User: What is the target, and where does the binder sit on it?

Model: It is a HicB family antitoxin from a type II toxin-antitoxin system of Ligilactobacillus salivarius. The site combines a helical surface, with both charged and hydrophobic side chains, and the strands and loop beside it. All structures and binding effects here are computed from modelled interfaces, not measured.

User: The target sequence is: MNKLLRYKDYLGTVEYSLNDKVFFGEVLGIKSLLSYQGNTIEELEEDFKETVEDYLELCNRKKWDPEKTVLCQKGLMPKF

The starting nanobody is: QVQLQESGGGLVQAGGSLRLSCAASGHLSSAYIMGWFRQAPGKEREFVGAISLFGGTTSYADSVKDRFTISRDNAKNTVYLEMNNLKPEDTAVYYCAAYIAVDNDPSSESNYDYWGQGTQVTVSS

A model of the two together, with the target as the first chain:
Amino acid sequence: MNKLLRYKDYLGTVEYSLNDKVFFGEVLGIKSLLSYQGNTIEELEEDFKETVEDYLELCNRKKWDPEKTVLCQKGLMPKF
Amino acid sequence: QVQLQESGGGLVQAGGSLRLSCAASGHLSSAYIMGWFRQAPGKEREFVGAISLFGGTTSYADSVKDRFTISRDNAKNTVYLEMNNLKPEDTAVYYCAAYIAVDNDPSSESNYDYWGQGTQVTVSS
């Protein structure tokens, strides 16, 4: 299933690991590797949102401009 | 803001075991790496081990490999350091630390943004 999660201008993947019996994914379109997981889709969505919030808080503390995955915000489009 | 609190330190005889806990304020997302560091008197702080909250992969310094085990509870609020076959050279203040895994080098203390206040472990001969 290739559906994407969206939160605050971020997109993330949804995958399922049969071996670990867990949903997982990663935030798209940024250089940093941000991964999340959950035992249900609802838990996965919650962890994704929390992961984005944690990244934004880190950027604020470090005075970094956060990278974003919103398709048209910086004139960049992910290839599909 | 993440706040970290270590507990479980104390005095133990050589060959003994001890389990340290690191409790985090609030819930940490899977993006975090949680690390353990230690500082013996007169020495620089050194890496002990770390656990990724995504998938639970662990890594350890060579000096503690096979004697120490890092684990987490199911809610990811608490990380443990189980120390077995303790030696006098393991005597140190042990620190819990955390960072968001935008850099994949958990052994570099400069990557860690949040630190606990430390707990003393003393191993007597």
């Amino acid at each position: 299933m290739n559906k994407l999660l969206r939160y605050k201008d971020y997109l993330g993947t949804v995958e399922y690991s049969l071996n670990d019996k867990v949903f997982f994914g990663e935030v798209l379109g940024i250089k940093s590797l941000l991964s999340y997981q959950g035992n249900t889709i609802e838990e996965l969505e919650e962890d994704f949102k929390e992961t984005v919030e944690d990244y934004l808080e880190l950027c604020n503390r470090k005075k970094w401009d956060p990278e974003k995955t919103v398709l048209c915000q910086k004139g960049l489009m992910p290839k599909f | 803001q993440v706040q970290l609190q270590e507990s479980g330190g104390g005095l133990v005889q050589a060959g003994g075991s001890l389990r340290l806990s690191c409790a985090a304020s609030g819930h940490l997302s899977s993006a975090y790496i949680m690390g353990w560091f230690r500082q013996a008197p007169g020495k620089e702080r050194e890496f002990v081990g770390a656990i990724s909250l995504f998938g639970g992969t662990t890594s350890y310094a060579d000096s503690v490999k096979d004697r120490f085990t890092i684990s987490r509870d199911n809610a990811k609020n608490t990380v443990y350091l189980e120390m077995n076959n303790l030696k006098p050279e393991d005597t140190a203040v042990y620190y819990c630390a955390a960072y968001i895994a935008v850099d994949n080098d958990p052994s570099s203390e400069s990557n860690y943004d949040y630190w606990g206040q430390g707990t003393q472990v003393t191993v007597s001969s």

Numbering runs sequentially along each chain, with no antibody scheme. What does L53→I/D113→N do to the binder?

Model: L53, in CDR2, only grazes target Q37, while D113, in CDR3, forms a salt bridge with target K62. This design ranks lower than the start and has no reliable pose. Losing the charge pair is a plausible cause, but the two mutations cannot be separated.

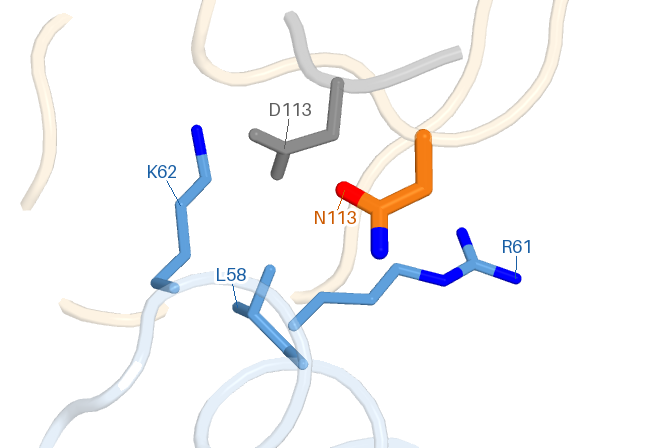
D113→N near target L58, R61 and K62, with the old side chain gray, the new one orange and target residues blue. Here and below, any dashes link polar atoms that lie close in one sampled model; the description keeps to bonds found in a majority of the models.

User: What about A31→H in CDR1?

Model: A31 lightly brushes target L34, S35 and T51. Histidine is expected to reduce affinity. The model cannot place this binder with confidence, perhaps because the ring needs more room than alanine's methyl group occupies.

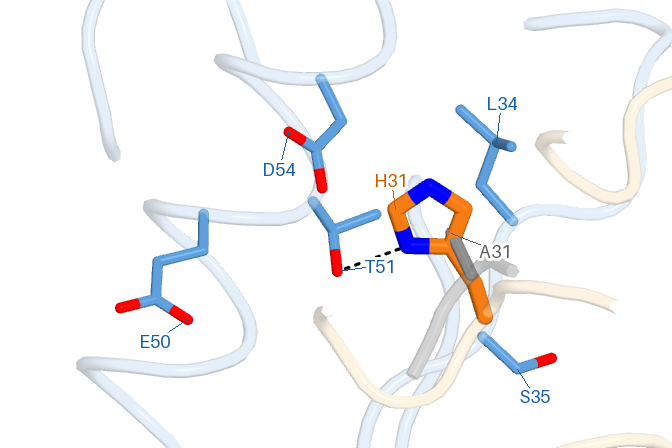
A31→H beside target L34, S35 and T51.

User: And L53→Q/F54→T in CDR2?

Model: L53 makes little contact, but F54 lies against target F24, S35, Y36 and Q37. The pair is predicted to destabilize the complex, and no clear pose emerges. Threonine probably cannot cover the strands as an aromatic ring does, though glutamine may contribute too.

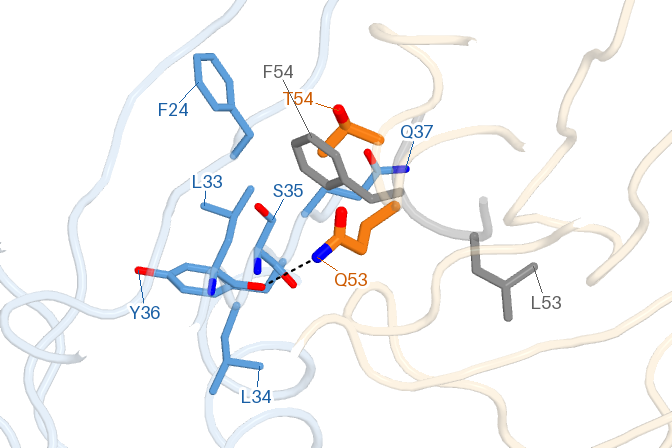
L53→Q/F54→T near target F24, S35, Y36 and Q37.

User: How does V102→F fare?

Model: V102, in CDR3, rests on target S32 and L58. With phenylalanine the design ranks about the same, so the start remains the current lead. The ring keeps those contacts and reaches target L34, Y55 and W64, while binder S30 loses touch with target Y36. There seems to be room here, but extra contacts need not bring a gain.

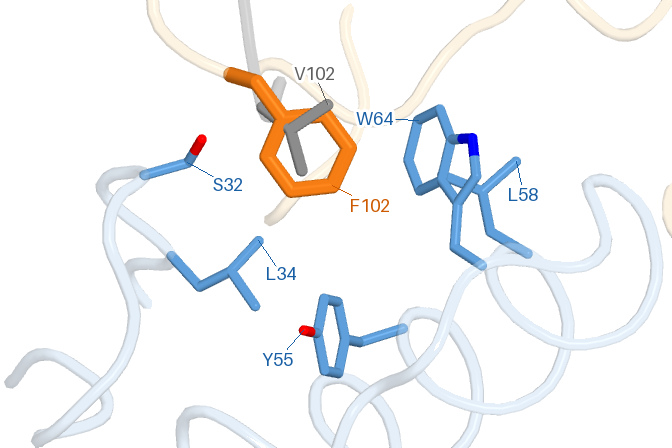
V102→F among target S32, L34, Y55, L58 and W64.

User: What happens with S29→Y?

Model: This CDR1 serine sits against target E50 and T51 and hydrogen-bonds to target D54 through both backbone and side chain. Tyrosine is expected to reduce affinity. Its pose is uncertain, but a large ring seems a poor substitute for a short polar group so close to the helix.

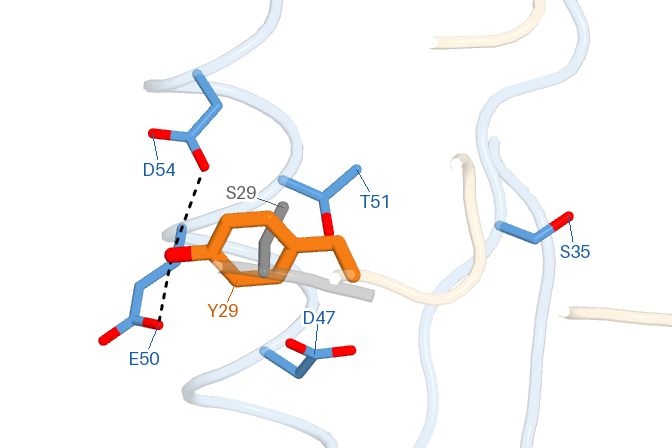
S29→Y near target E50, T51 and D54.

User: And G55→Y?

Model: The backbone of G55, in CDR2, hydrogen-bonds to target Q37. The mutant ranks lower, with no dependable placement. Tyrosine may crowd the strand or disfavor a backbone shape that glycine adopts easily.

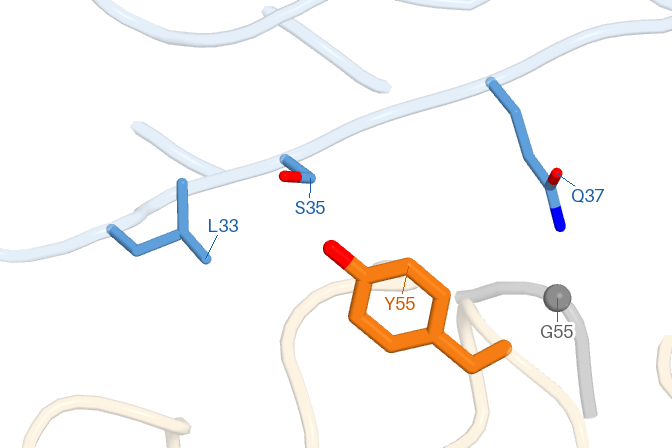
G55→Y beside target L33, S35 and Q37.

User: What does Y32→W/P106→S do?

Model: Y32, in CDR1, leans on target D54, and P106, in CDR3, has no lasting target contact. Together the mutations are predicted to stabilize the complex, making this the current lead. W32 keeps the packing and adds a hydrogen bond to target D54, presumably through its indole NH, and binder D113 now packs against target R61. S106 stays off the target, but it could affect loop shape, so tryptophan cannot take sole credit.

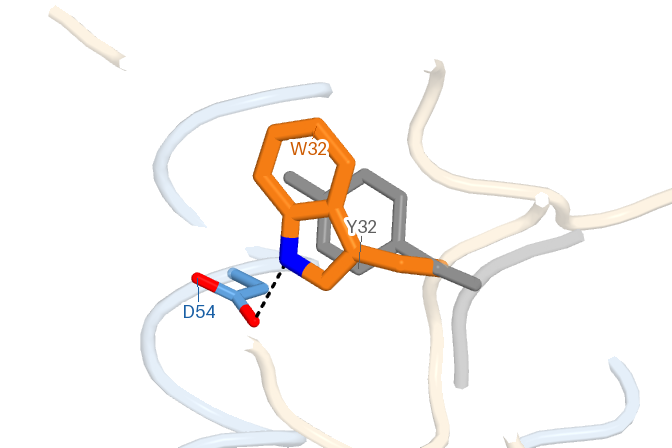
Y32→W next to target D54.

User: On that background, what about S29→P?

Model: In the current lead, S29 touches target E50 and hydrogen-bonds to target D54. Proline ranks lower. It packs against target E50, T51 and D54 but has no hydroxyl or backbone NH to donate a hydrogen bond. Binder S30, A31 and I100 gain contacts, while binder G55 loses its bond to target Q37 and binder D113 its packing and salt bridge with target R61. The polar losses may outweigh the gains.

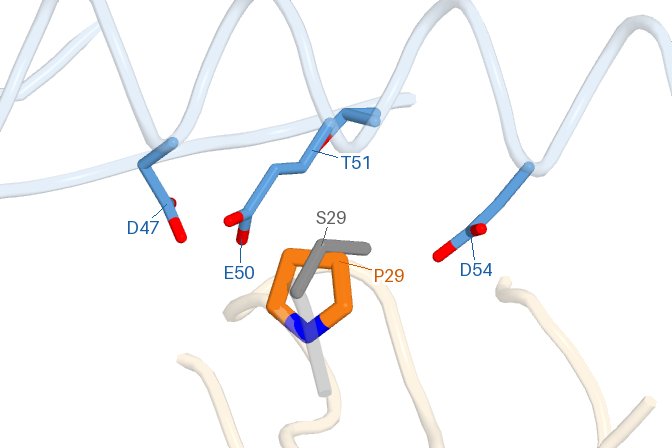
S29→P near target E50, T51 and D54.

User: And S30→A/G55→Y?

Model: S30, in CDR1, hydrogen-bonds to target D47 through its backbone and hydroxyl, and G55 bonds to target Q37. This design is expected to reduce affinity sharply and yields no trustworthy pose. G55→Y already ranks lower alone on the starting design, and removing the serine hydroxyl may add to the cost.

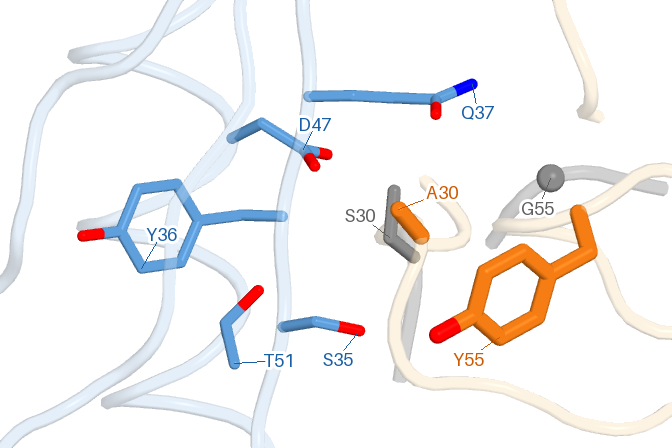
S30→A/G55→Y near target Y36, Q37 and D47.

User: How about I100→Y in CDR3?

Model: I100 packs against target D54 and L58 on the helix. Tyrosine is predicted to destabilize the complex greatly. No convincing pose results, possibly because the long, rigid side chain does not fit where the aliphatic one sits.

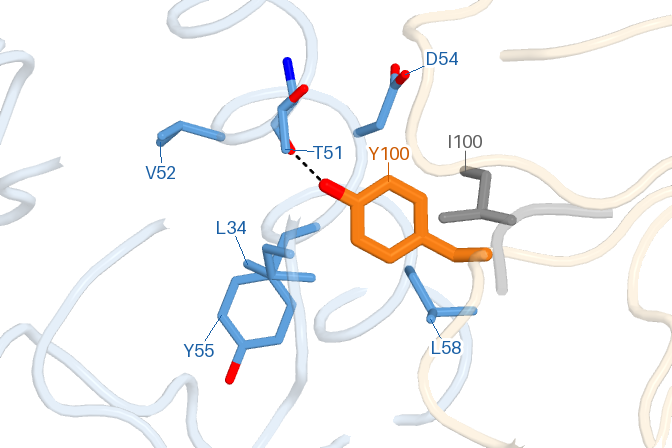
I100→Y among target L34, D54, Y55 and L58.

User: What does N104→P change?

Model: N104, also in CDR3, makes no persistent contact with the target. Proline is expected to enhance affinity, and the design becomes the current lead. P104 does not engage the target either, but the backbone of binder V102 gains a hydrogen bond to target S32. Proline may restrain the loop in a shape that suits this bond.

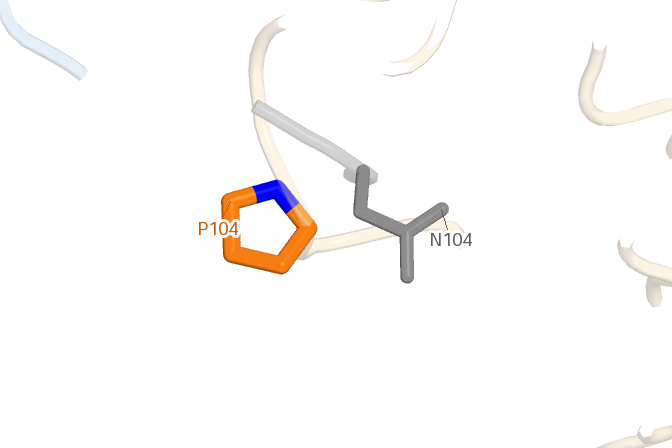
N104→P, with no target residue close enough to be drawn.

User: What about S30→N/D103→G?

Model: S30 bonds to target D47 and touches target Y36, whereas D103, in CDR3, has no stable target contact. The design ranks far lower, and its placement is unresolved. Asparagine may not reproduce serine's hydrogen-bond geometry, or glycine may loosen CDR3. The pair cannot distinguish these explanations.

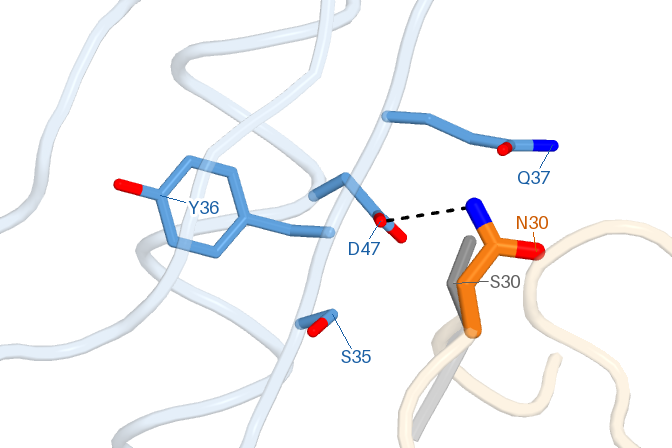
S30→N beside target Y36, Q37 and D47.

User: And S29→G/Y114→M?

Model: S29 contacts target E50 and D54, while Y114, in CDR3, packs and hydrogen-bonds with target R61. The combination is predicted to destabilize the complex. G29 only skims target D47 and E50, M114 holds no regular contact, and binder G55 loses its bond to target Q37. Both mutations remove a hydrogen-bonding hydroxyl, so either could be responsible.

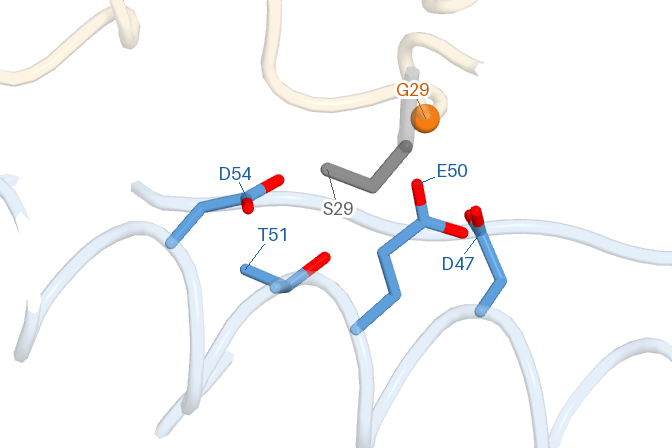
S29→G near target D47, E50 and D54.

User: How does I100→L compare?

Model: Isoleucine here contacts target D54 and L58. Leucine ranks higher and gives the new current lead. It keeps both contacts and adds target L34 and Y55. Binder S29 also gains packing and a hydrogen bond with target T51, and binder A31 settles against target L34. Since the two side chains are the same size, shape is the likely explanation: leucine branches farther from the backbone and seems to fit this hydrophobic patch better than isoleucine or the bulkier tyrosine.

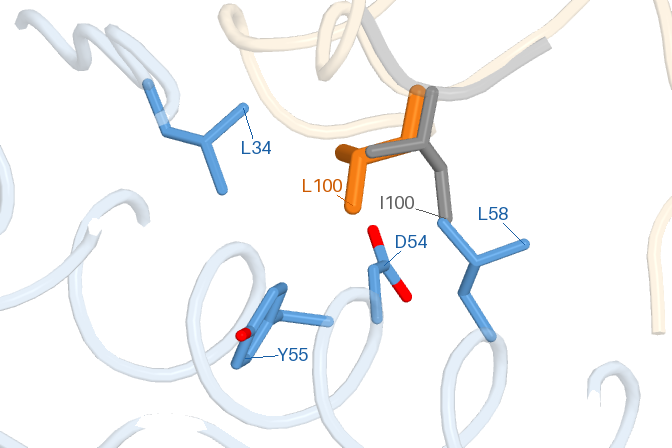
I100→L among target L34, D54, Y55 and L58.

User: What happens with S30→G?

Model: S30 still touches target Y36 and bonds to target D47 through backbone and side chain. Glycine is expected to reduce affinity. Of those contacts, only the backbone bond survives. Binder L53 gains a backbone bond to target Q37 and binder V102 reaches target W64, but binder S29 loses its packing on target E50 and T51, as does binder Y114 on target R61. This single mutation suggests that the serine side chain helps seat CDR1, consistent with the designs containing alanine or asparagine here.

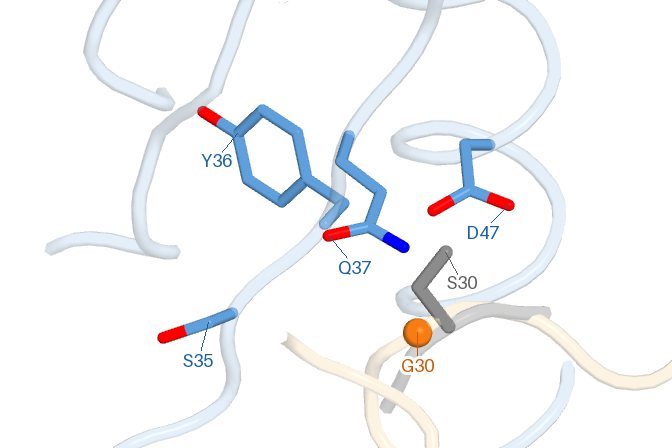
S30→G near target Y36 and D47.

User: And W32→H?

Model: W32 both packs against target D54 and hydrogen-bonds to it. With histidine, the design ranks lower. H32 retains the packing without the bond, and binder Y114 no longer packs against target R61. The smaller ring probably cannot place its NH as well, which supports a role for tryptophan in the earlier gain.

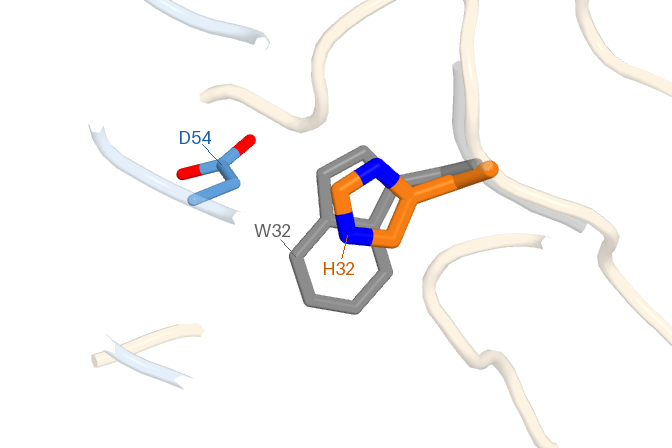
W32→H next to target D54.

User: Which design is best overall?

Model: The one carrying Y32→W/I100→L/N104→P/P106→S. It ranks far higher than the start, and its interface is predicted with confidence.

Its sequence is: QVQLQESGGGLVQAGGSLRLSCAASGHLSSAWIMGWFRQAPGKEREFVGAISLFGGTTSYADSVKDRFTISRDNAKNTVYLEMNNLKPEDTAVYYCAAYLAVDPDSSSESNYDYWGQGTQVTVSS

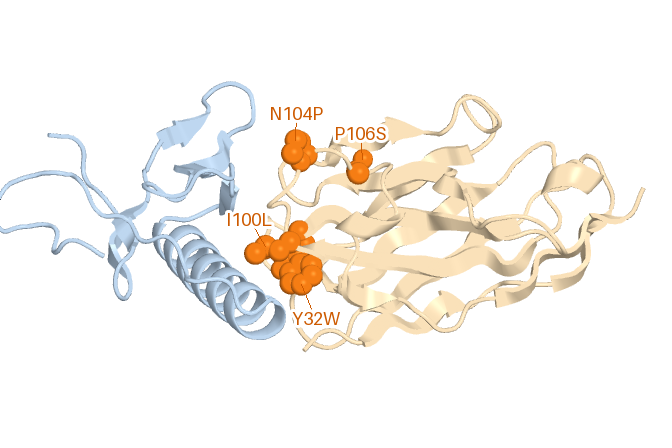
The whole final complex, with the target pale blue, the binder pale orange and side chains that differ from the start as orange spheres.

User: So what does this target want from a binder?

Model: The predictions favor small residues in CDR1 against the acidic helix: binder S29 at target E50 and T51, S30 bonding to target D47, and A31 against target L34 and T51. Beside them, binder W32 offers target D54 a broad ring and a hydrogen-bond donor.

In CDR3, they favor leucine at binder position 100, against target L34, D54, Y55 and L58, and proline at 104, which probably shapes the loop. Valine and phenylalanine fare similarly at binder position 102. The best design also keeps binder F54 on the strands, D113 paired with target K62 and Y114 on target R61, though these are only changed alongside other mutations, so their individual worth is less certain.

The predictions argue against large rings at binder positions 29, 31, 55 and 100, against giving up either serine at 29 and 30, and against histidine at 32. Binder G55 is best left as glycine, with its backbone bonded to target Q37. Overall, they favor close fit and well-placed hydrogen bonds over added bulk.